# Fitting a nanobody to a helical patch on a BD-FAE-like protein

One leucine, set in a helix of a BD-FAE-like domain-containing protein from Bacilli, touches side chains from two loops of a nanobody at once. We examine this site by changing the nanobody a residue or two at a time. Nothing here has been made or tested, so structures and binding effects alike are predictions.

Target sequence: MKHSIAGSYHRIAYGEQEDQFGDLRVPEGIGPFPVAIVIHGGFWREKLKLDQMDQFSEALTAQGIATWNIEYRRVGQEGGGWPGTFLDTSQATDFLQTIKESYPIDLNRVVTIGHSAGGHLALWLAGRHRLPQTSILRKNDRPLGLKGAISLAGVCDLKLMYEVHQLRELVSGKNENPTRDLIGGSPSDFQSRYTEGSPIALLPIGIPMTLIHGSLDINVPVGITEEFEKAAKVAGDDITVHLISSSEHFKIVNPETTEWHAVLNETLKLLN

Starting nanobody: EVQLVESGGGLVQAGGSLRLSCVASGIDFSGSIMAWYRQPPGNERDWVATIRKFFKLEADSVKGRFTVSRDNAKNTLYLQMNSLEPEDTATYYCWDRKNNIWGQGTLVTVSS

The two are predicted to dock like this:
């Protein structure tokens, strides 16, 4: 049993690569604390970093939840994309077993929370036990069990998101498809990568999932979440969906918005 | 034979609403990429909205006011236009990307 501690902040490497680190924020008080693994978005590209989720992480930590806000290799970086982006999030998740040796966290109460592309990864982590035994994404011998996963405007179907980006390419004339760049090609060329990387293809996941999505979202169409809900219910999964009719892509990660109450409430429900 | 037929245009006062329809025949509608364009008098044709399945893209100029939708059972594409402004006055065209076919257009006139 550990004594009461002041709140603290630590940047900790979970691997040897420059972007294989996370920010651990430990609440003040007596542990052990539940943990939220926080995963930032940015369409899996190198431009956006974990600092996008600093304010979000601080707000959760103020509520007595330890936050593990992770960085990971992204498209544009050596080793980023397929498979490194997926492998890094798995490694960061399982590194909590090492972090527990020095910090008062409760590994029986761990959830993932991700935004946008990070919402994809949060759900994917919950479903990674569904991967084929031969998958190159199955690297860890002792994967950490999750109590739940929370997707905030997340990309839960990579094949559909590829089609969304394809439509954007047609309208804009630009050759820009972040989903294609993540996987390394099209669904027709890389069928197994899309099924192994898509949370919808890993159903039933068997771990409670909450999806929160603004209906006015122009970055990730809310229909992706609606189709995931249908498939998850058919598969028999425990799923809760909040579609916020007046919200868009970013308000749900801003603690100063009314949307925050739904995010906090659902996080606390899954942790308890 | 591929054919697109628009309807629902007309005269409406500013702040009003209209719903345009585009009935498609001769195409595999459920998987199609369909769009609405508009041509204001004396100007070039402007993109308004595009839809594939449930996911939609809408021009910034119609943000929150226009909604594209589809009914696959009726092979029909819709454009719900709310809070209309005089600047929305145009002939509205339905477009099927695969066949590069346009409808005849339906005129929308928004009076001040």
């Amino acid at each position: 049993m550990k004594h009461s501690i002041a709140g603290s902040y630590h940047r900790i490497a979970y691997g040897e690569q420059e972007d294989q680190f996370g920010d651990l924020r430990v609440p003040e008080g007596i542990g052990p604390f539940p943990v939220a693994i926080v995963i930032h978005g940015g369409f899996w590209r190198e431009k956006l970093k974990l600092d996008q989720m600093d304010q979000f992480s601080e707000a959760l930590t103020a509520q007595g939840i330890a936050t593990w806000n992770i960085e990971y290799r992204r498209v544009g970086q050596e080793g980023g994309g397929w498979p490194g982006t997926f492998l890094d999030t798995s490694q960061a998740t399982d590194f909590l077993q090492t972090i527990k040796e020095s910090y008062p966290i409760d590994l029986n109460r761990v959830v993932t929370i991700g935004h946008s592309a990070g919402g994809h990864l949060a759900l994917w982590l919950a479903g990674r036990h569904r991967l084929p035994q031969t998958s190159i994404l199955r690297k860890n011998d002792r994967p950490l069990g999750l109590k739940g996963a929370i997707s905030l405007a997340g990309v839960c179907d990579l094949k559909l998101m590829y089609e969304v980006h394809q439509l954007r390419e047609l309208v804009s004339g630009k050759n820009e498809n972040p989903t294609r760049d993540l996987i390394g090609g099209s669904p027709s060329d890389f069928q197994s990568r899309y099924t192994e990387g898509s949370p919808i293809a890993l159903l039933p996941i068997g771990i409670p999932m909450t999806l929160i999505h603004g209906s006015l979202d122009i970055n990730v169409p809310v229909g992706i979440t609606e189709e995931f809900e249908k498939a998850a219910k058919v598969a028999g999964d425990d799923i809760t969906v909040h579609l916020i009719s007046s919200s868009e892509h970013f308000k749900i990660v801003n603690p100063e918005t009314t949307e925050w109450h739904a995010v906090l409430n659902e996080t606390l429900k899954l942790l308890n | 034979e591929v054919q697109l037929v628009e309807s629902g245009g007309g005269l409406v006062q500013a702040g009003g609403s209209l719903r345009l329809s585009c009935v498609a025949s001769g195409i595999d509608f459920s998987g199609s990429i369909m769009a609405w364009y508009r041509q204001p008098p004396g100007n070039e044709r402007d993109w308004v909205a595009t839809i594939r399945k449930f996911f939609k893209l809408e021009a910034d100029s119609v943000k929150g006011r226009f909604t594209v939708s589809r009914d696959n059972a009726k092979n029909t594409l819709y454009l719900q236009m709310n809070s209309l402004e005089p600047e929305d006055t145009a002939t509205y065209y339905c477009w099927d990307r695969k066949n590069n076919i346009w409808g005849q257009g339906t005129l929308v006139t928004v009076s001040s």

Numbering runs sequentially along each chain, not by an antibody scheme. The leucine is target L167, and it meets binder I33 in CDR1 and T50, R52, F55 and L57 in CDR2. Around it, binder K53 pairs with target E163, F54 reaches toward target I224, framework W47 rests on target V171, and R97 in CDR3 lies against target L170.

Each step is compared with the reference, the best design so far, which is initially the starting nanobody.

## I to F at position 33

When introduced into this binder, I to F at position 33 is predicted to impair binding severely. The CDR1 isoleucine packs against target L167, whereas the variant cannot be placed with confidence. An aromatic ring may be too bulky here.

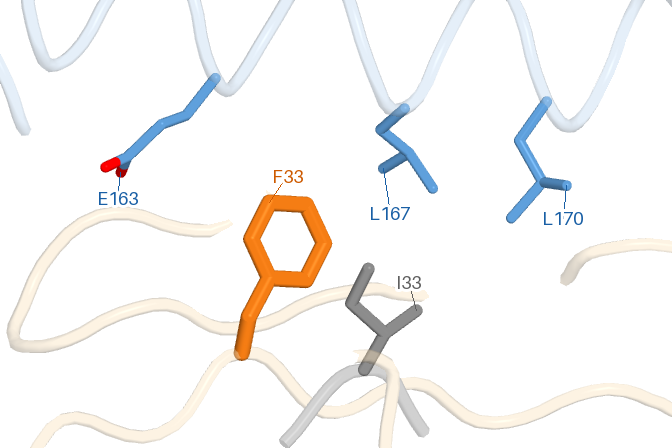
I to F at position 33 beside target E163, L167 and L170, with the old side chain gray, the new one orange and target residues blue. Throughout, dashed lines are the polar contacts of just the one model drawn; the discussion ignores those that don't recur across predictions.

## I to T at position 33

With I to T at position 33, the binder is predicted to bind less tightly, and its position becomes uncertain. Threonine keeps isoleucine's branch near the backbone but is shorter and polar, probably making it a poorer partner for target L167.

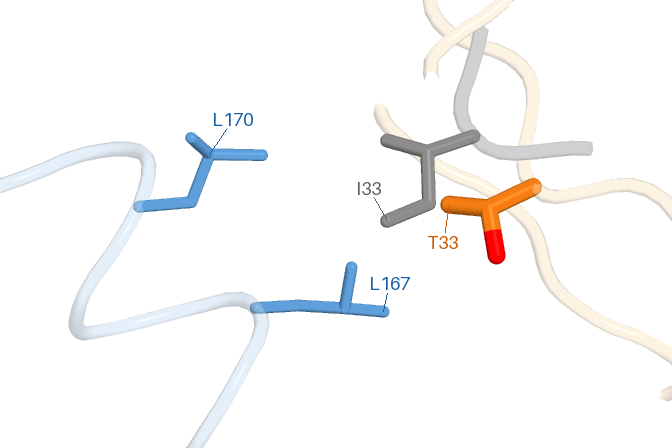
I to T at position 33 beside target L167 and L170.

## F to V at position 55

The variant with F to V at position 55 is modelled as a weaker binder. In CDR2, F55 spans target E163, V164, L167 and P221. No reliable arrangement emerges with valine, which is presumably too small to bridge helix and loop.

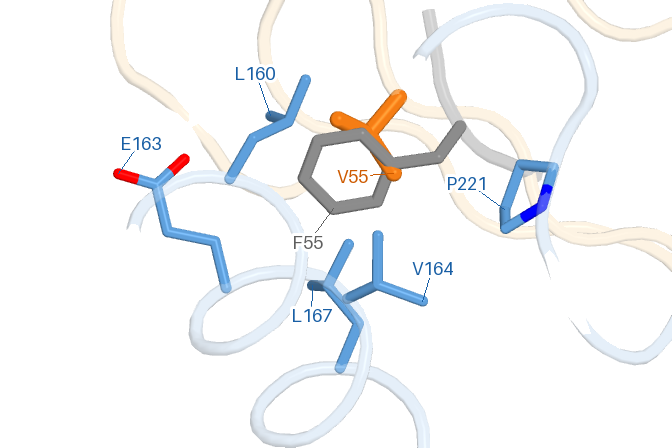
F to V at position 55 among target L160, E163, V164, L167 and P221.

## F to L at position 54

For F to L at position 54, the verdict is a large predicted loss. This CDR2 ring covers target L160, G223, I224 and E227. Glycine has no side chain, so a flat ring can lie close against it. Leucine may fail to match that fit, though the model cannot settle where this variant sits.

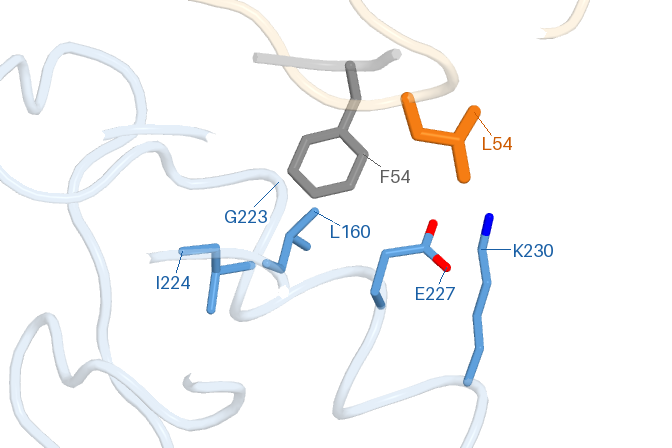
F to L at position 54 near target L160, G223, I224, E227 and K230.

## T to L at position 50 and L to P at position 57

Introduced together, T to L at position 50 and L to P at position 57 are expected to impair binding greatly. Both original CDR2 residues touch target L167, and binder L57 also meets target R168 and V171. The variant has no dependable placement. Leucine might crowd the interface or proline distort the backbone, but the effects cannot be separated.

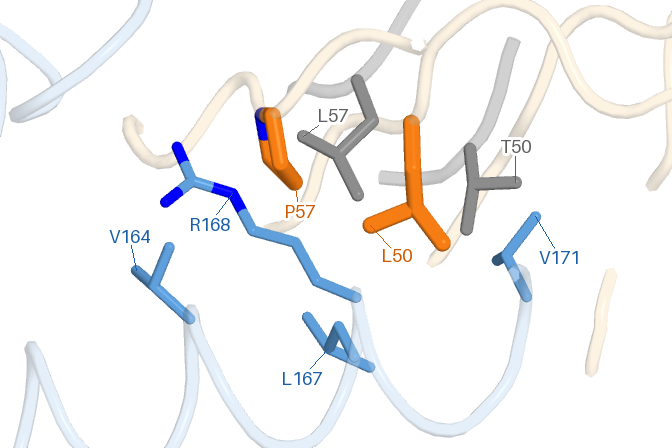
T to L at position 50 and L to P at position 57, with target V164, L167, R168 and V171.

## K to V at position 53

With K to V at position 53, predicted binding is far weaker. The CDR2 lysine forms a salt bridge with target E163. Short, uncharged valine cannot do so, which plausibly explains why the complex becomes uncertain.

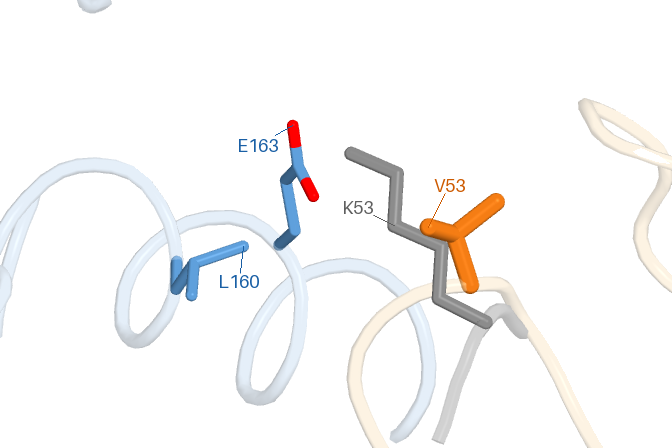
K to V at position 53, laid onto the reference pose, near target L160 and E163.

## R to Q at position 52

The variant with R to Q at position 52 is a much weaker binder in the model, with no well-defined position. R52 in CDR2 lies against target E163 and L167 and hydrogen-bonds to Q166. Glutamine can also hydrogen-bond, but it has less reach and no positive charge, either of which could matter beside E163.

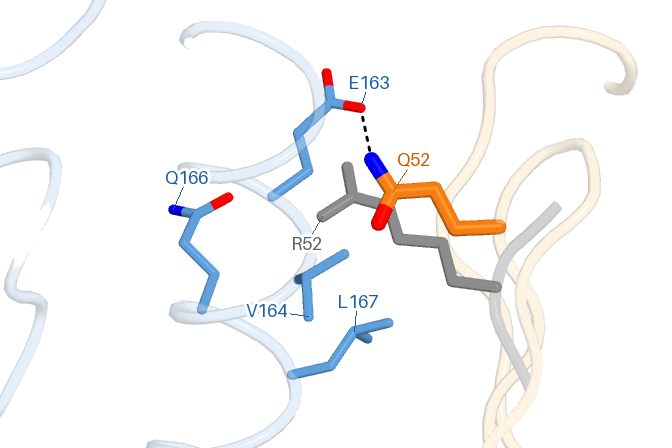
R to Q at position 52 beside target E163, V164, Q166 and L167.

## I to S at position 51

I to S at position 51 brings a large predicted loss and an unresolved complex. This CDR2 isoleucine only grazes target L167, so contacts do not explain the result. It may instead support the loop from within the nanobody.

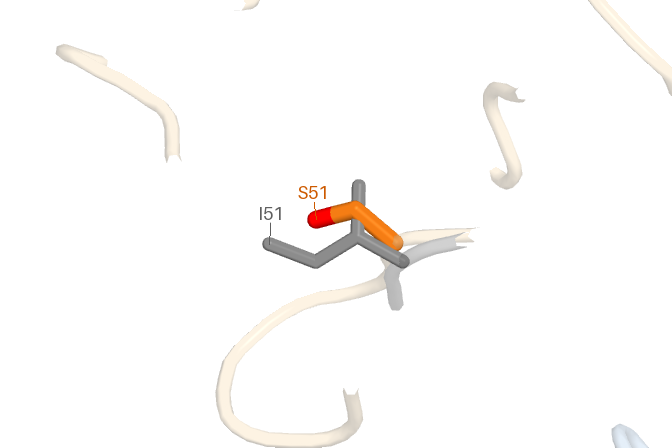
I to S at position 51, laid onto the reference pose, with no target residue close enough to draw.

## I to S at position 33

Introducing I to S at position 33 is predicted to impair binding sharply, and no trustworthy arrangement emerges. Serine offers target L167 even less nonpolar surface than threonine does, which fits its larger penalty.

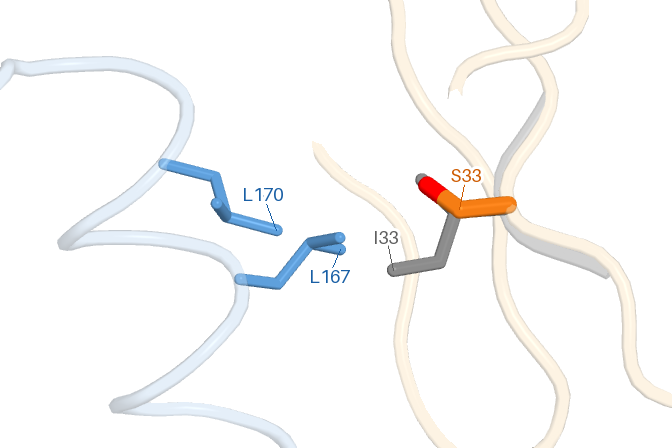
I to S at position 33, laid onto the reference pose, beside target L167 and L170.

## I to L at position 33 and L to M at position 57

With I to L at position 33 and L to M at position 57, the binder is expected to bind less tightly. Both original residues meet target L167, and the variant's contacts are uncertain. Both replacements remain hydrophobic, so shape may be at issue, but this step cannot say at which position.

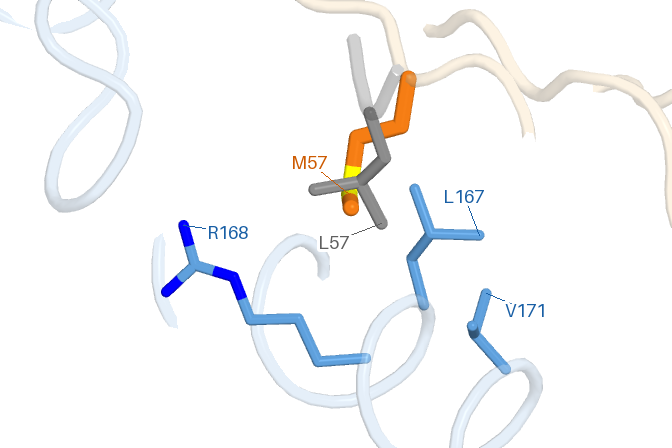
L to M at position 57 beside target L167, R168 and V171.

## R to N at position 52

The variant with R to N at position 52 is modelled as a far weaker binder, again without a settled position. Like glutamine, asparagine is neutral and shorter than arginine. Polarity alone seems insufficient beside target E163 and Q166.

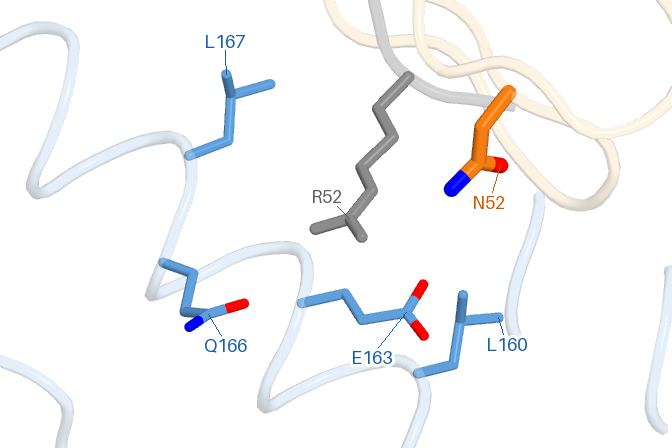
R to N at position 52 near target L160, E163, Q166 and L167.

## I to L at position 33

For I to L at position 33 alone, the verdict is a predicted loss, with the placement in doubt. This change therefore suffices to weaken the modelled complex without methionine at 57. Leucine matches isoleucine in size but branches farther out, suggesting that packing against target L167 depends on exact shape. None of these variants has displaced the starting reference.

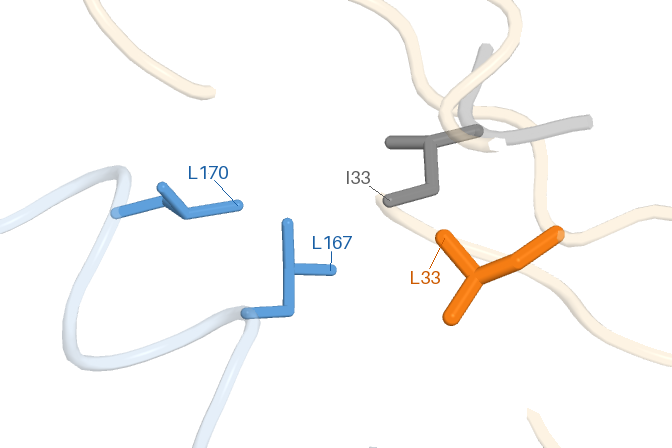
I to L at position 33 beside target L167 and L170.

## R to Y at position 97

When introduced into this binder, R to Y at position 97 is predicted to improve binding. Both CDR3 side chains pack against target L170, but an uncharged ring probably suits leucine better than arginine does. Binder I33 now reaches L170 too. This variant becomes the reference.

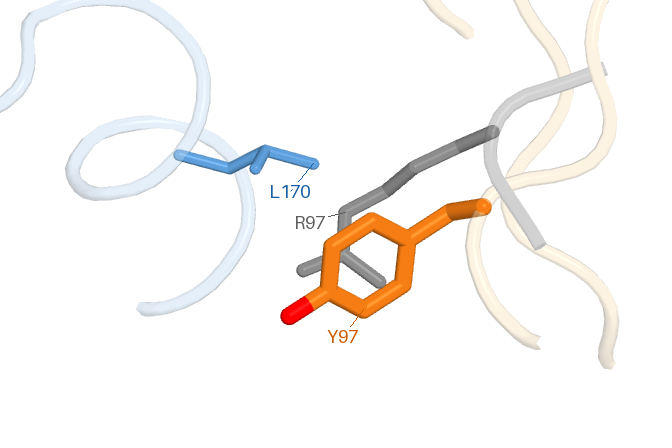
R to Y at position 97 beside target L170.

## F to T at position 54

With F to T at position 54, the binder is predicted to bind far less tightly. In the current reference, the ring meets target P221 as well as L160, G223, I224 and E227. Threonine, like leucine, leaves the complex poorly defined, suggesting a need for a broad, flat side chain. F54 stays.

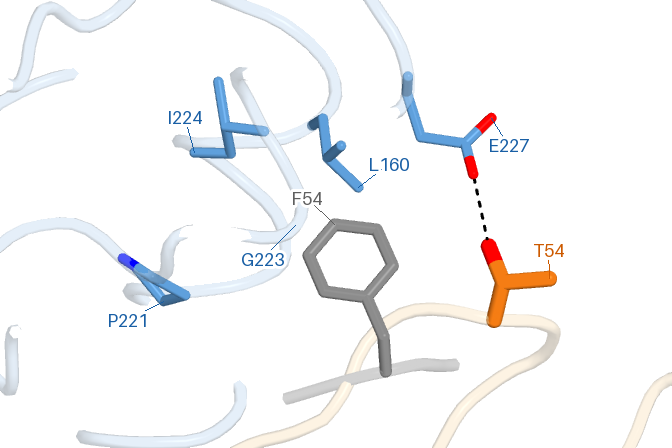
F to T at position 54 among target L160, P221, G223, I224 and E227.

## L to F at position 57

The variant with L to F at position 57 is modelled as a stronger binder. Phenylalanine keeps the same target partners, L167, R168 and V171, and may cover them more fully. Binder F54 loses its contact with target E227, so that contact seems dispensable. F57 joins Y97 in the reference.

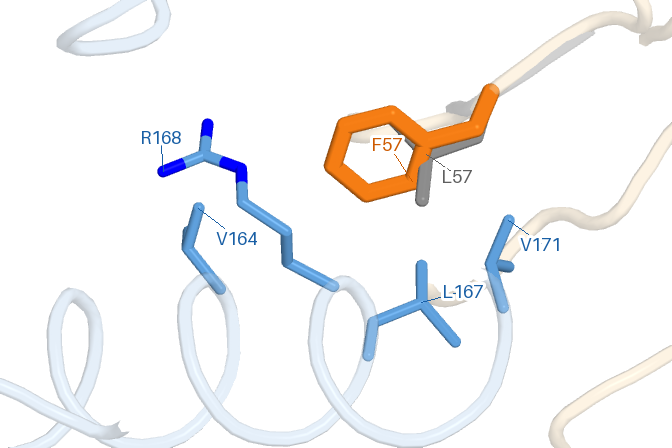
L to F at position 57 beside target V164, L167, R168 and V171.

## F to L at position 55

F to L at position 55 gives a large predicted loss and no convincing placement. Like valine, leucine lacks the ring that spans target E163, V164, L167 and P221. It is the larger of the two yet takes a heavier penalty, albeit against a different reference, so ring shape may matter more than bulk. F55 stays.

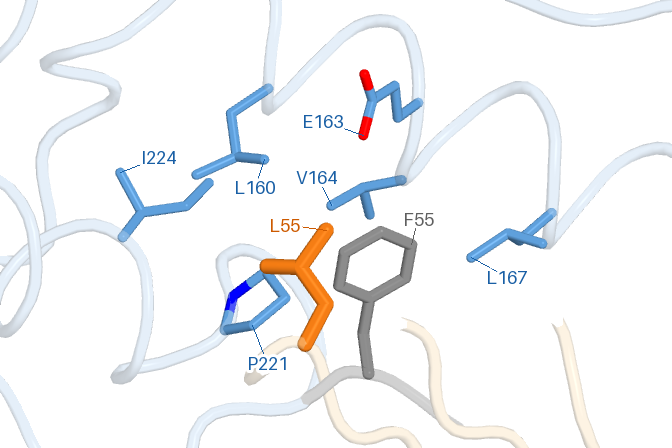
F to L at position 55 among target L160, E163, V164, L167, P221 and I224.

## R to K at position 52 and E to D at position 58

Introduced together, R to K at position 52 and E to D at position 58 are expected to improve binding. K52 keeps the packing on target L167, gives up the hydrogen bond to Q166 and forms a salt bridge with E163. Unlike glutamine and asparagine, it preserves the positive charge. At CDR2 position 58, neither acid touches the target consistently. The salt bridge is a plausible cause, but neither change is examined alone. Both are kept.

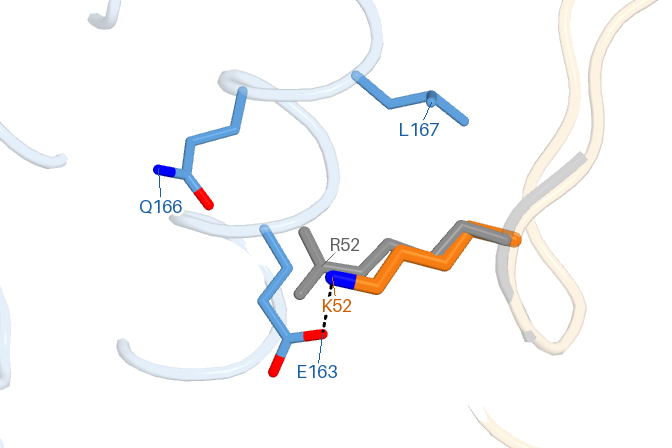
R to K at position 52 beside target E163, Q166 and L167.

## What the predictions favor at this site

The best design carries K52, F57, D58 and Y97. It is predicted to bind far better than the start, although confidence in its interface is only moderate.

Final nanobody: EVQLVESGGGLVQAGGSLRLSCVASGIDFSGSIMAWYRQPPGNERDWVATIKKFFKFDADSVKGRFTVSRDNAKNTLYLQMNSLEPEDTATYYCWDYKNNIWGQGTLVTVSS

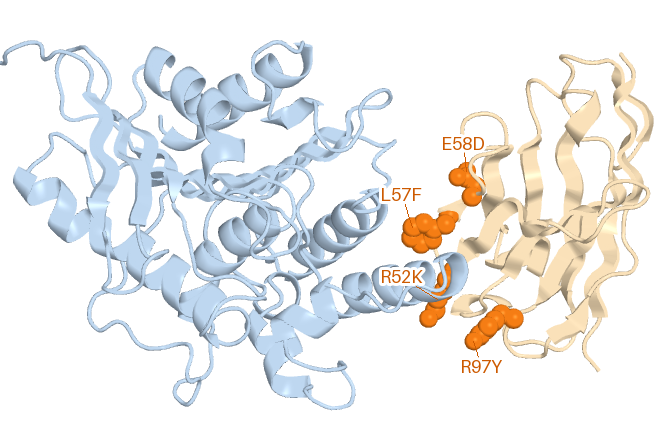
The final complex, with the target pale blue, the binder pale orange and side chains that differ from the start as orange spheres.

The predictions favor hydrophobic cover along the target helix bearing L167, L170 and V171. Binder position 33 does best with isoleucine, while phenylalanine at 57 and tyrosine at 97 improve on the starting residues. Binder T50 and W47 complete this cover, though neither is varied alone.

Binder positions 54 and 55 favor phenylalanine rings over target L160 and P221, with F54 extending to G223 and I224, and F55 to V164 and L167. Beside this patch, target E163 appears to want positive partners, supplied by lysines at binder positions 52 and 53.

The models argue against neutral residues at 52 or 53, smaller nonaromatic ones at 54 or 55, and larger, polar or differently branched ones at 33. They also favor keeping binder I51, even though it scarcely meets the target.